# Designing a minibinder for Caulobacter PilZ

The surface in question on PilZ, a pilus assembly protein from Caulobacter, includes a strand bearing a phenylalanine and a tryptophan, with charged residues alongside and an arginine on a nearby helix. A 92-residue minibinder covers it, pairing its own second strand with the target's strand and laying its second helix over the aromatic rings.

Target sequence: MQNPGKVLCGVFAWDCIVRDQSDTGLRIQMLSSATPPGGFQLVDLATGYAHDVRVIWQKDRELGLRIIRSHDLRGLAPAALQTAKRIWQAGQGRVSAS

Starting binder: QLYYLARVRLYFNAEDEDEIDDEEEYSGMHFDAYFEEDEFKSVLKEIKEQAKKILKQKGKKYAIFKITLMEYDDETGEPEFEKTDLIYKVKQ

All structures and binding effects described here are computed predictions, and none has been measured in an experiment. Each candidate makes several substitutions in the parent sequence, meaning the best design so far. Residues belong to the binder unless identified as the target's.

1. What do Tyr3→Phe in the first strand, Glu25→Lys in a loop and Glu46→Leu in the second helix do? Prediction: the candidate outperforms the starting design in silico. Phe3 rests against target Arg86 as the tyrosine does, and position 25 has no lasting target contact in either form. Leu46 replaces a charged group beside target Phe12 with a hydrocarbon, plausibly a better partner for the ring, though its effect is not isolated. All three substitutions carry forward.

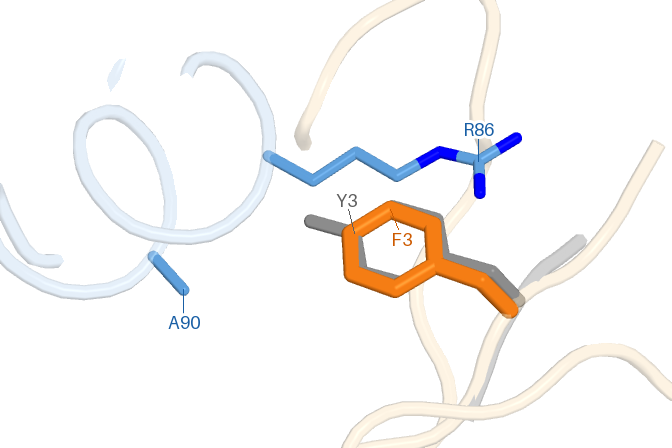
Tyr3→Phe near target Arg86 and Ala90, with the old side chain in gray, the new one in orange and target residues in blue. Here and below, any dashes link polar atoms that lie close in one sampled model; some don't hold up in repeat predictions, and the text doesn't count them.

2. How does the binder fare with Ile47→Leu, Asp74→Ser and Gly77→Arg? Prediction: it underperforms the parent sequence by a wide margin in silico. In the parent, loop residue Asp74 forms a salt bridge with target Arg86, while Ile47 and Gly77 graze target Phe12 and Gln89, respectively. Removing an acid and adding an arginine near a positive patch could be unfavorable, but the candidate has no reliable modelled placement to check this against.

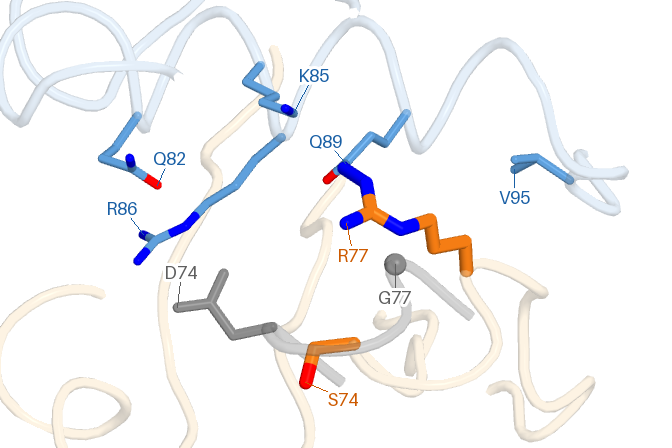
Gly77→Arg and Asp74→Ser, with target Lys85, Arg86 and Gln89.

3. What follows from Phe3→Met, Val43→Lys and Gly77→Leu? Prediction: this candidate heavily underperforms in silico. Its position on the target is uncertain, leaving only the old contacts as clues. Phe3 lies against target Arg86, Val43 in the second helix brushes target Val11, and Gly77 in the fourth strand sits near target Gln89. A charge beside a valine, or bulk in place of glycine, may fit poorly.

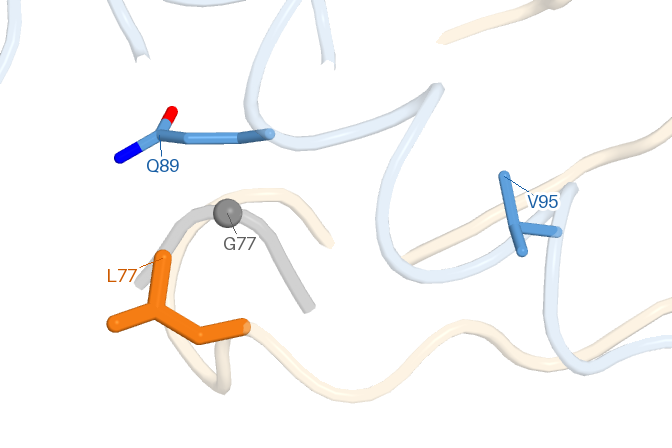
Gly77→Leu, shown with target Gln89 and Val95.

4. What happens with Glu36→Arg in a loop, plus Gln50→Lys and Lys58→Gln in the second helix? Prediction: in silico, the combination underperforms the parent sequence. Glu36's salt bridge to target Arg86 gives way to contact between two arginines, which probably repel. Lys50 still lies on target Phe12 and Trp14. Gln58 removes a positive charge near target Arg61, and Val43 gains contact with target Val11, but any benefit is outweighed.

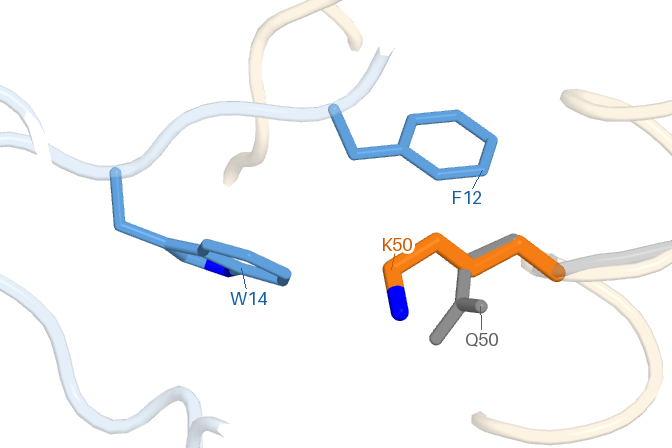
Gln50→Lys beside target Phe12 and Trp14, with the old binder overlaid on the new pose.

5. Where do Phe31→Met, Asp32→Phe and Tyr72→Gln leave the design? Prediction: it underperforms severely in silico. In the parent's second strand, Phe31 covers target Phe12 and Trp14, while Asp32 forms a salt bridge with target Lys6 and pairs its backbone with target Ala13. Tyr72, in the third strand, meets target Ala90. No dependable complex emerges for the candidate, so it is only an inference that losing these rings and the acid undermines the interface.

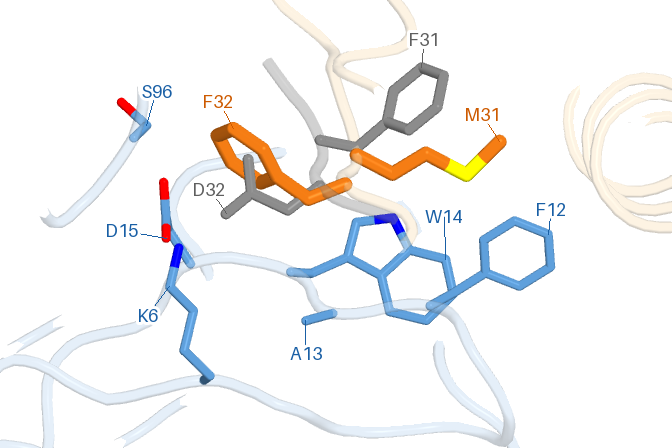
Asp32→Phe and Phe31→Met, with target Lys6, Phe12, Ala13 and Trp14.

6. What is the effect of Ala33→Gly, Thr76→Ala and Gly77→Ala? Prediction: the parent sequence far outperforms this candidate in silico. Ala33 normally sets its methyl group against target Phe12. Glycine removes that group and generally makes a strand less stable. Loop residue Thr76 has no regular target partner, and Gly77 only skims target Gln89, although glycine may permit a backbone shape that other residues resist. The candidate cannot be placed with confidence, so both explanations are tentative.

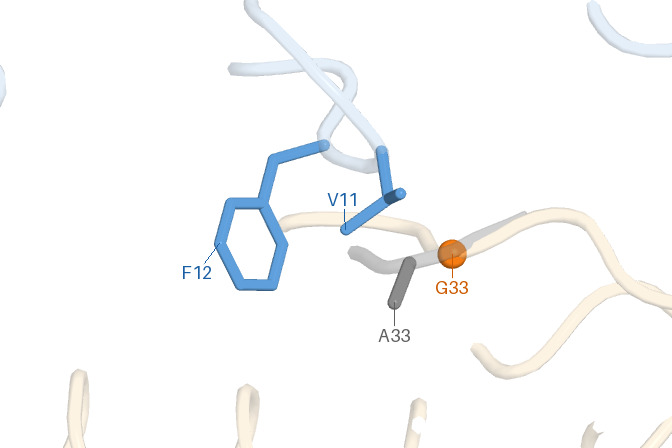
Ala33→Gly next to target Val11 and Phe12.

7. How do Glu36→Gly in a loop and Pro79→Leu in the fourth strand play out? Prediction: the pair greatly outperforms the parent sequence in silico. Whereas Pro79 makes no sustained contact, Leu79 forms backbone hydrogen bonds with Arg94 and Ser96 in the target's C-terminal tail. Proline lacks a backbone NH, so replacing it may allow this pairing, with leucine's side chain perhaps helping to seat it. Gly36 gives up the salt bridge to target Arg86, while Arg7 gains one with target Asp15. Neither substitution is tested alone, and both carry forward.

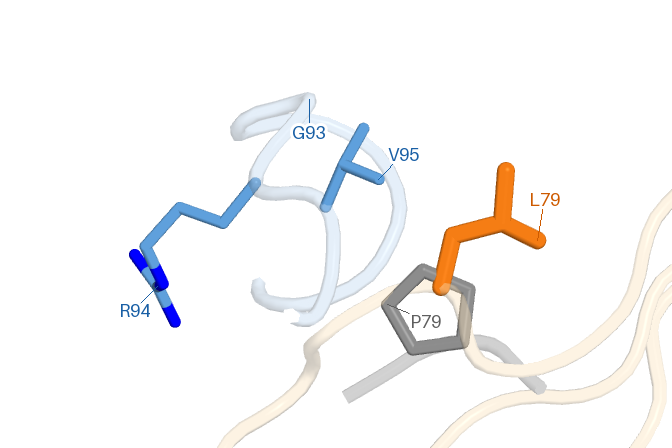
Pro79→Leu alongside target Gly93, Arg94 and Val95.

8. What comes of Asp32→Glu, Ala33→Leu and Lys58→Phe? Prediction: the candidate substantially underperforms in silico. Glu32 preserves the aspartate's contacts, and Phe58 trades a hydrogen bond to target Ser33 for packing. Leu33 still touches target Phe12, but Leu46 and Ile47 no longer do, suggesting that the larger side chain crowds the second helix away from the ring. Arg7 also loses its salt bridge to target Asp15.

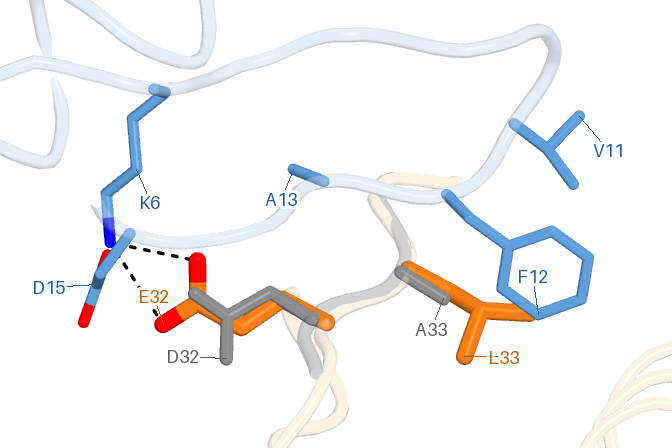
Asp32→Glu and Ala33→Leu, with target Lys6, Phe12, Ala13 and Asp15.

9. What if Phe31→Tyr is combined with Leu79→Tyr? Prediction: the result underperforms the parent sequence in silico. Tyr31 stays against target Phe12 and Trp14. Tyr79, however, settles on target Arg86 and Ala90, and the backbone bonds to the tail disappear. Other contacts shift, with gains at target Val11, Thr83 and Gln89, while Phe3 and Tyr72 leave target Ala90 and Arg7 loses its bridge to target Asp15. The missing tail pairing is a plausible cost, and a backbone NH at position 79 evidently does not guarantee that pairing.

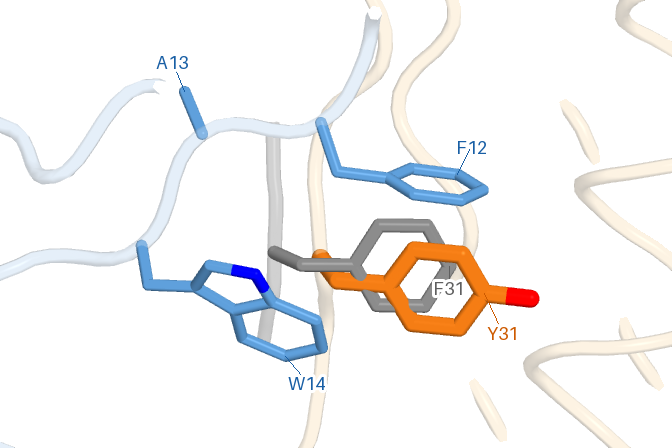
Phe31→Tyr beside target Phe12, Ala13 and Trp14.

10. How does a candidate with Asp32→Glu and Ile67→Met compare? Prediction: it roughly matches the parent sequence in silico and is not adopted. The longer acid keeps the salt bridge to target Lys6 and the backbone bond to target Ala13, and remains near the like-charged target Asp15. Position 67, in the third strand, has no persistent contact either way. Arg7's bridge to target Asp15 is lost at little apparent cost. This points to Leu33 or Phe58 as the likelier problem in candidate 8.

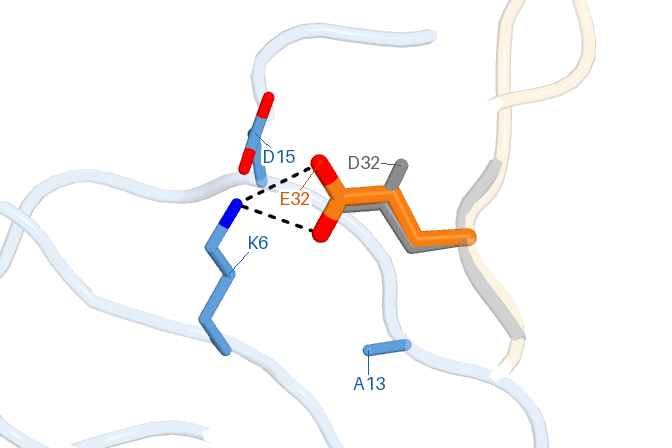
Asp32→Glu among target Lys6, Ala13 and Asp15.

11. And Asp32→Glu together with Glu71→Met and Asp74→Glu? Prediction: the candidate is about level in silico, so the parent sequence stays. Glu32 again behaves like aspartate, and neither residue at position 71 in the third strand engages the target consistently. Glu74 retains the salt bridge to target Arg86 and adds a backbone hydrogen bond to target Gln89, while Phe3 loses touch with target Ala90. Either acid seems acceptable at positions 32 and 74.

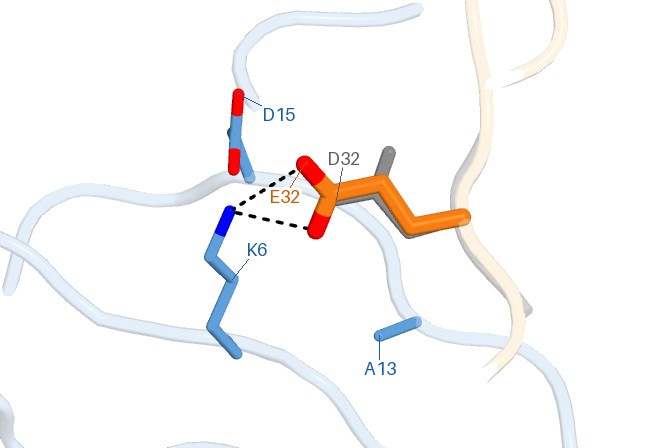
Asp32→Glu, with target Lys6, Ala13 and Asp15 nearby.

12. What do Met29→Gln, Glu78→Tyr and Leu79→Thr bring? Prediction: together they underperform the parent sequence in silico. Gln29, in the second strand, stays against target Ser32 and adds a hydrogen bond to the backbone of target Ser33. Position 78 shifts from target Arg94 and Ser96 to target Gly93 and Arg94. Thr79 has no stable hold on the tail, and Phe3 parts from target Ala90. Threonine usually suits strands, so the lost pairing suggests that position 79 needs more than a strand-forming residue.

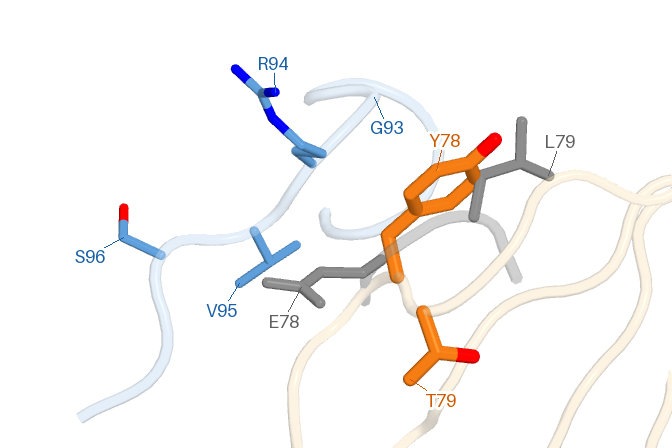
Glu78→Tyr and Leu79→Thr, with target Gly93, Arg94, Val95 and Ser96.

13. How does the design respond to Leu46→Met, Asp74→Asn and Glu78→Arg? Prediction: it underperforms in silico. Met46 reaches target Val11 as well as Phe12, but neutral Asn74 cannot keep the salt bridge to target Arg86. Arg78 loses the glutamate's contacts with the tail, and neighboring Leu79 loses its backbone bond to target Arg94. Making this stretch more positive probably suits the target's arginines poorly.

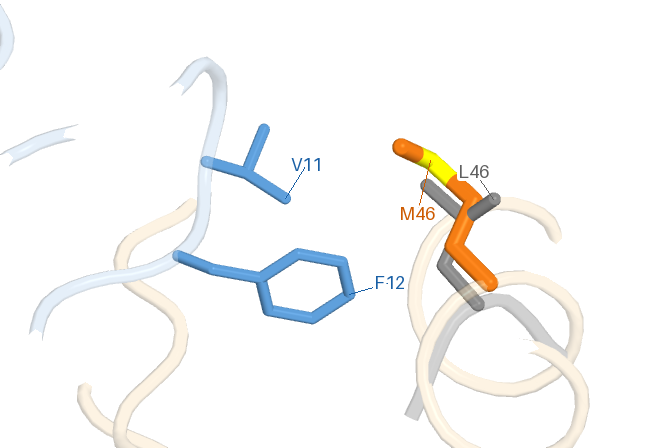
Leu46→Met near target Val11 and Phe12.

14. What is the outcome of Gln50→Leu, Leu79→Asn and Glu80→Asp? Prediction: the parent sequence outperforms this candidate in silico. Leu50 contacts target Phe12 and Trp14 just as glutamine does. The visible losses are in the fourth strand, where Asn79 no longer pairs with target Arg94 and Ser96, and the shorter Asp80 lacks Glu80's hydrogen bond to target Ser96. A looser hold on the tail is the likeliest reading.

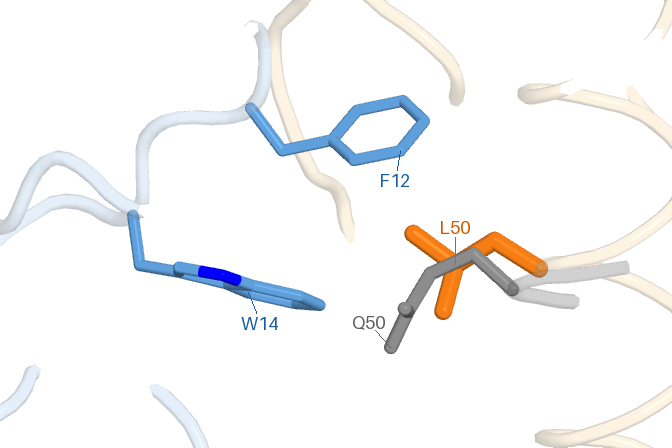
Gln50→Leu next to target Phe12 and Trp14.

15. What about Gln50→Phe, Gly77→Trp and Leu79→Met? Prediction: in silico, this set underperforms by a large margin. Phe50 remains on target Phe12 and Trp14. Trp77 presses against target Arg86 and Gln89, where glycine makes only glancing contact with target Gln89 and Arg94. Meanwhile Met79 loses the tail pairing and Phe3 leaves target Ala90. The bulky tryptophan may displace the fourth strand, or methionine may be a poor stand-in for branched leucine.

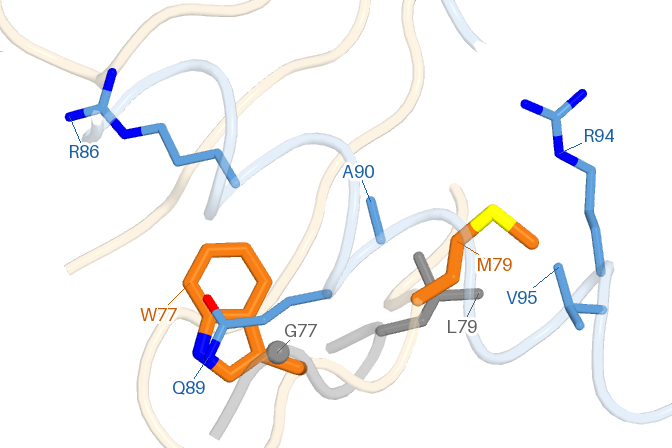
Gly77→Trp and Leu79→Met, with target Arg86, Gln89, Arg94 and Val95.

16. How do Tyr34→Trp, Phe35→Tyr and Tyr72→Leu fare? Prediction: they sharply underperform the parent sequence in silico. In the second strand, Trp34 keeps the backbone bond to target Val11 and contact with target Ile87, but loses target Ala13 and Arg86. Tyr35 gives up a faint contact with that arginine, and position 72 moves onto it from target Ala90. Leu79 replaces Phe3 at target Ala90, and Arg7's bridge to target Asp15 breaks. The widespread rearrangement suggests that the original rings fit this surface better.

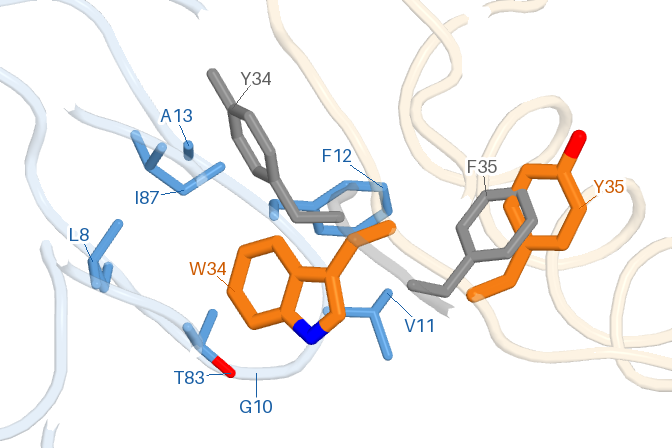
Tyr34→Trp and Phe35→Tyr, with target Val11, Ala13, Thr83 and Ile87.

17. What results from Asp21→Lys in the first helix, with Asp74→Glu and Thr84→Pro in loops? Prediction: the candidate outperforms the parent sequence in silico. Positions 21 and 84 have no consistent target contact before or after. Glu74 gives up the salt bridge to target Arg86 and only brushes target Gln89, but Glu39 now pairs with that arginine. Phe3 and Tyr72 gain contact with target Gln89, while Tyr34 loses target Ala13. These contacts do not reveal which substitution helps, and all three are kept.

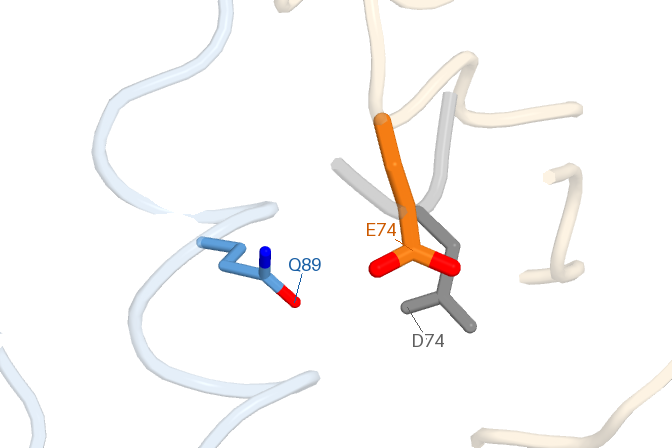
Asp74→Glu near target Gln89, with the old binder overlaid on the new pose.

Candidate 17 is the best design overall. It far outperforms the starting binder in silico, and its interface is predicted with confidence. It carries Tyr3→Phe, Asp21→Lys, Glu25→Lys, Glu36→Gly, Glu46→Leu, Asp74→Glu, Pro79→Leu and Thr84→Pro.

Final binder: QLFYLARVRLYFNAEDEDEIKDEEKYSGMHFDAYFGEDEFKSVLKLIKEQAKKILKQKGKKYAIFKITLMEYDEETGELEFEKPDLIYKVKQ

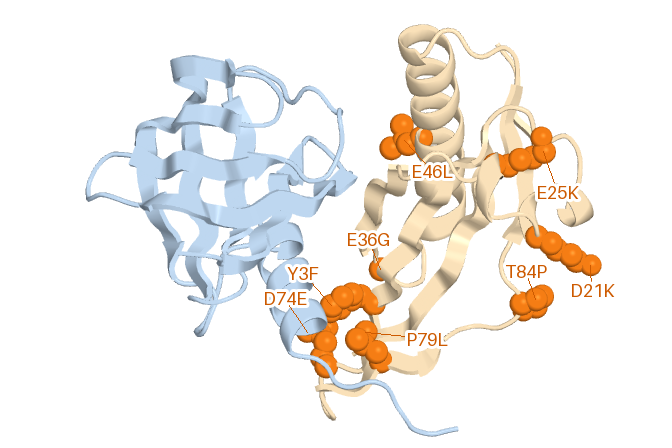
The whole final complex, with the target in pale blue, the binder in pale orange and side chains that differ from the start as orange spheres.

What does PilZ want from a binder? Since substitutions always come in groups, preferences at single positions are inferences. Around target Phe12 and Trp14, the predictions favor a snug, mostly nonpolar cover: aromatic Phe31, small Ala33, and aliphatic Leu46 and Ile47, with Gln50 alongside. Position 32 pairs with the target's backbone and suits either acid opposite target Lys6, while Arg7 and His30 supply polar partners for target Asp15.

On the target's helix, the predictions favor the rings of Phe3, Tyr34 and Tyr72, plus an acid within reach of target Arg86, a role that Glu39 fills in the final design. Along the target's tail they favor backbone pairing through Gly77 and Leu79, with the leucine against target Val95 and acidic Glu78 facing target Arg94.

The changes to avoid, on these predictions, are new positive charges near the target's arginines, shrinking or enlarging Ala33, and reshaping the aromatic contacts. Every candidate that replaces Gly77 or Leu79 also underperforms in silico, even when it picks up new contacts elsewhere.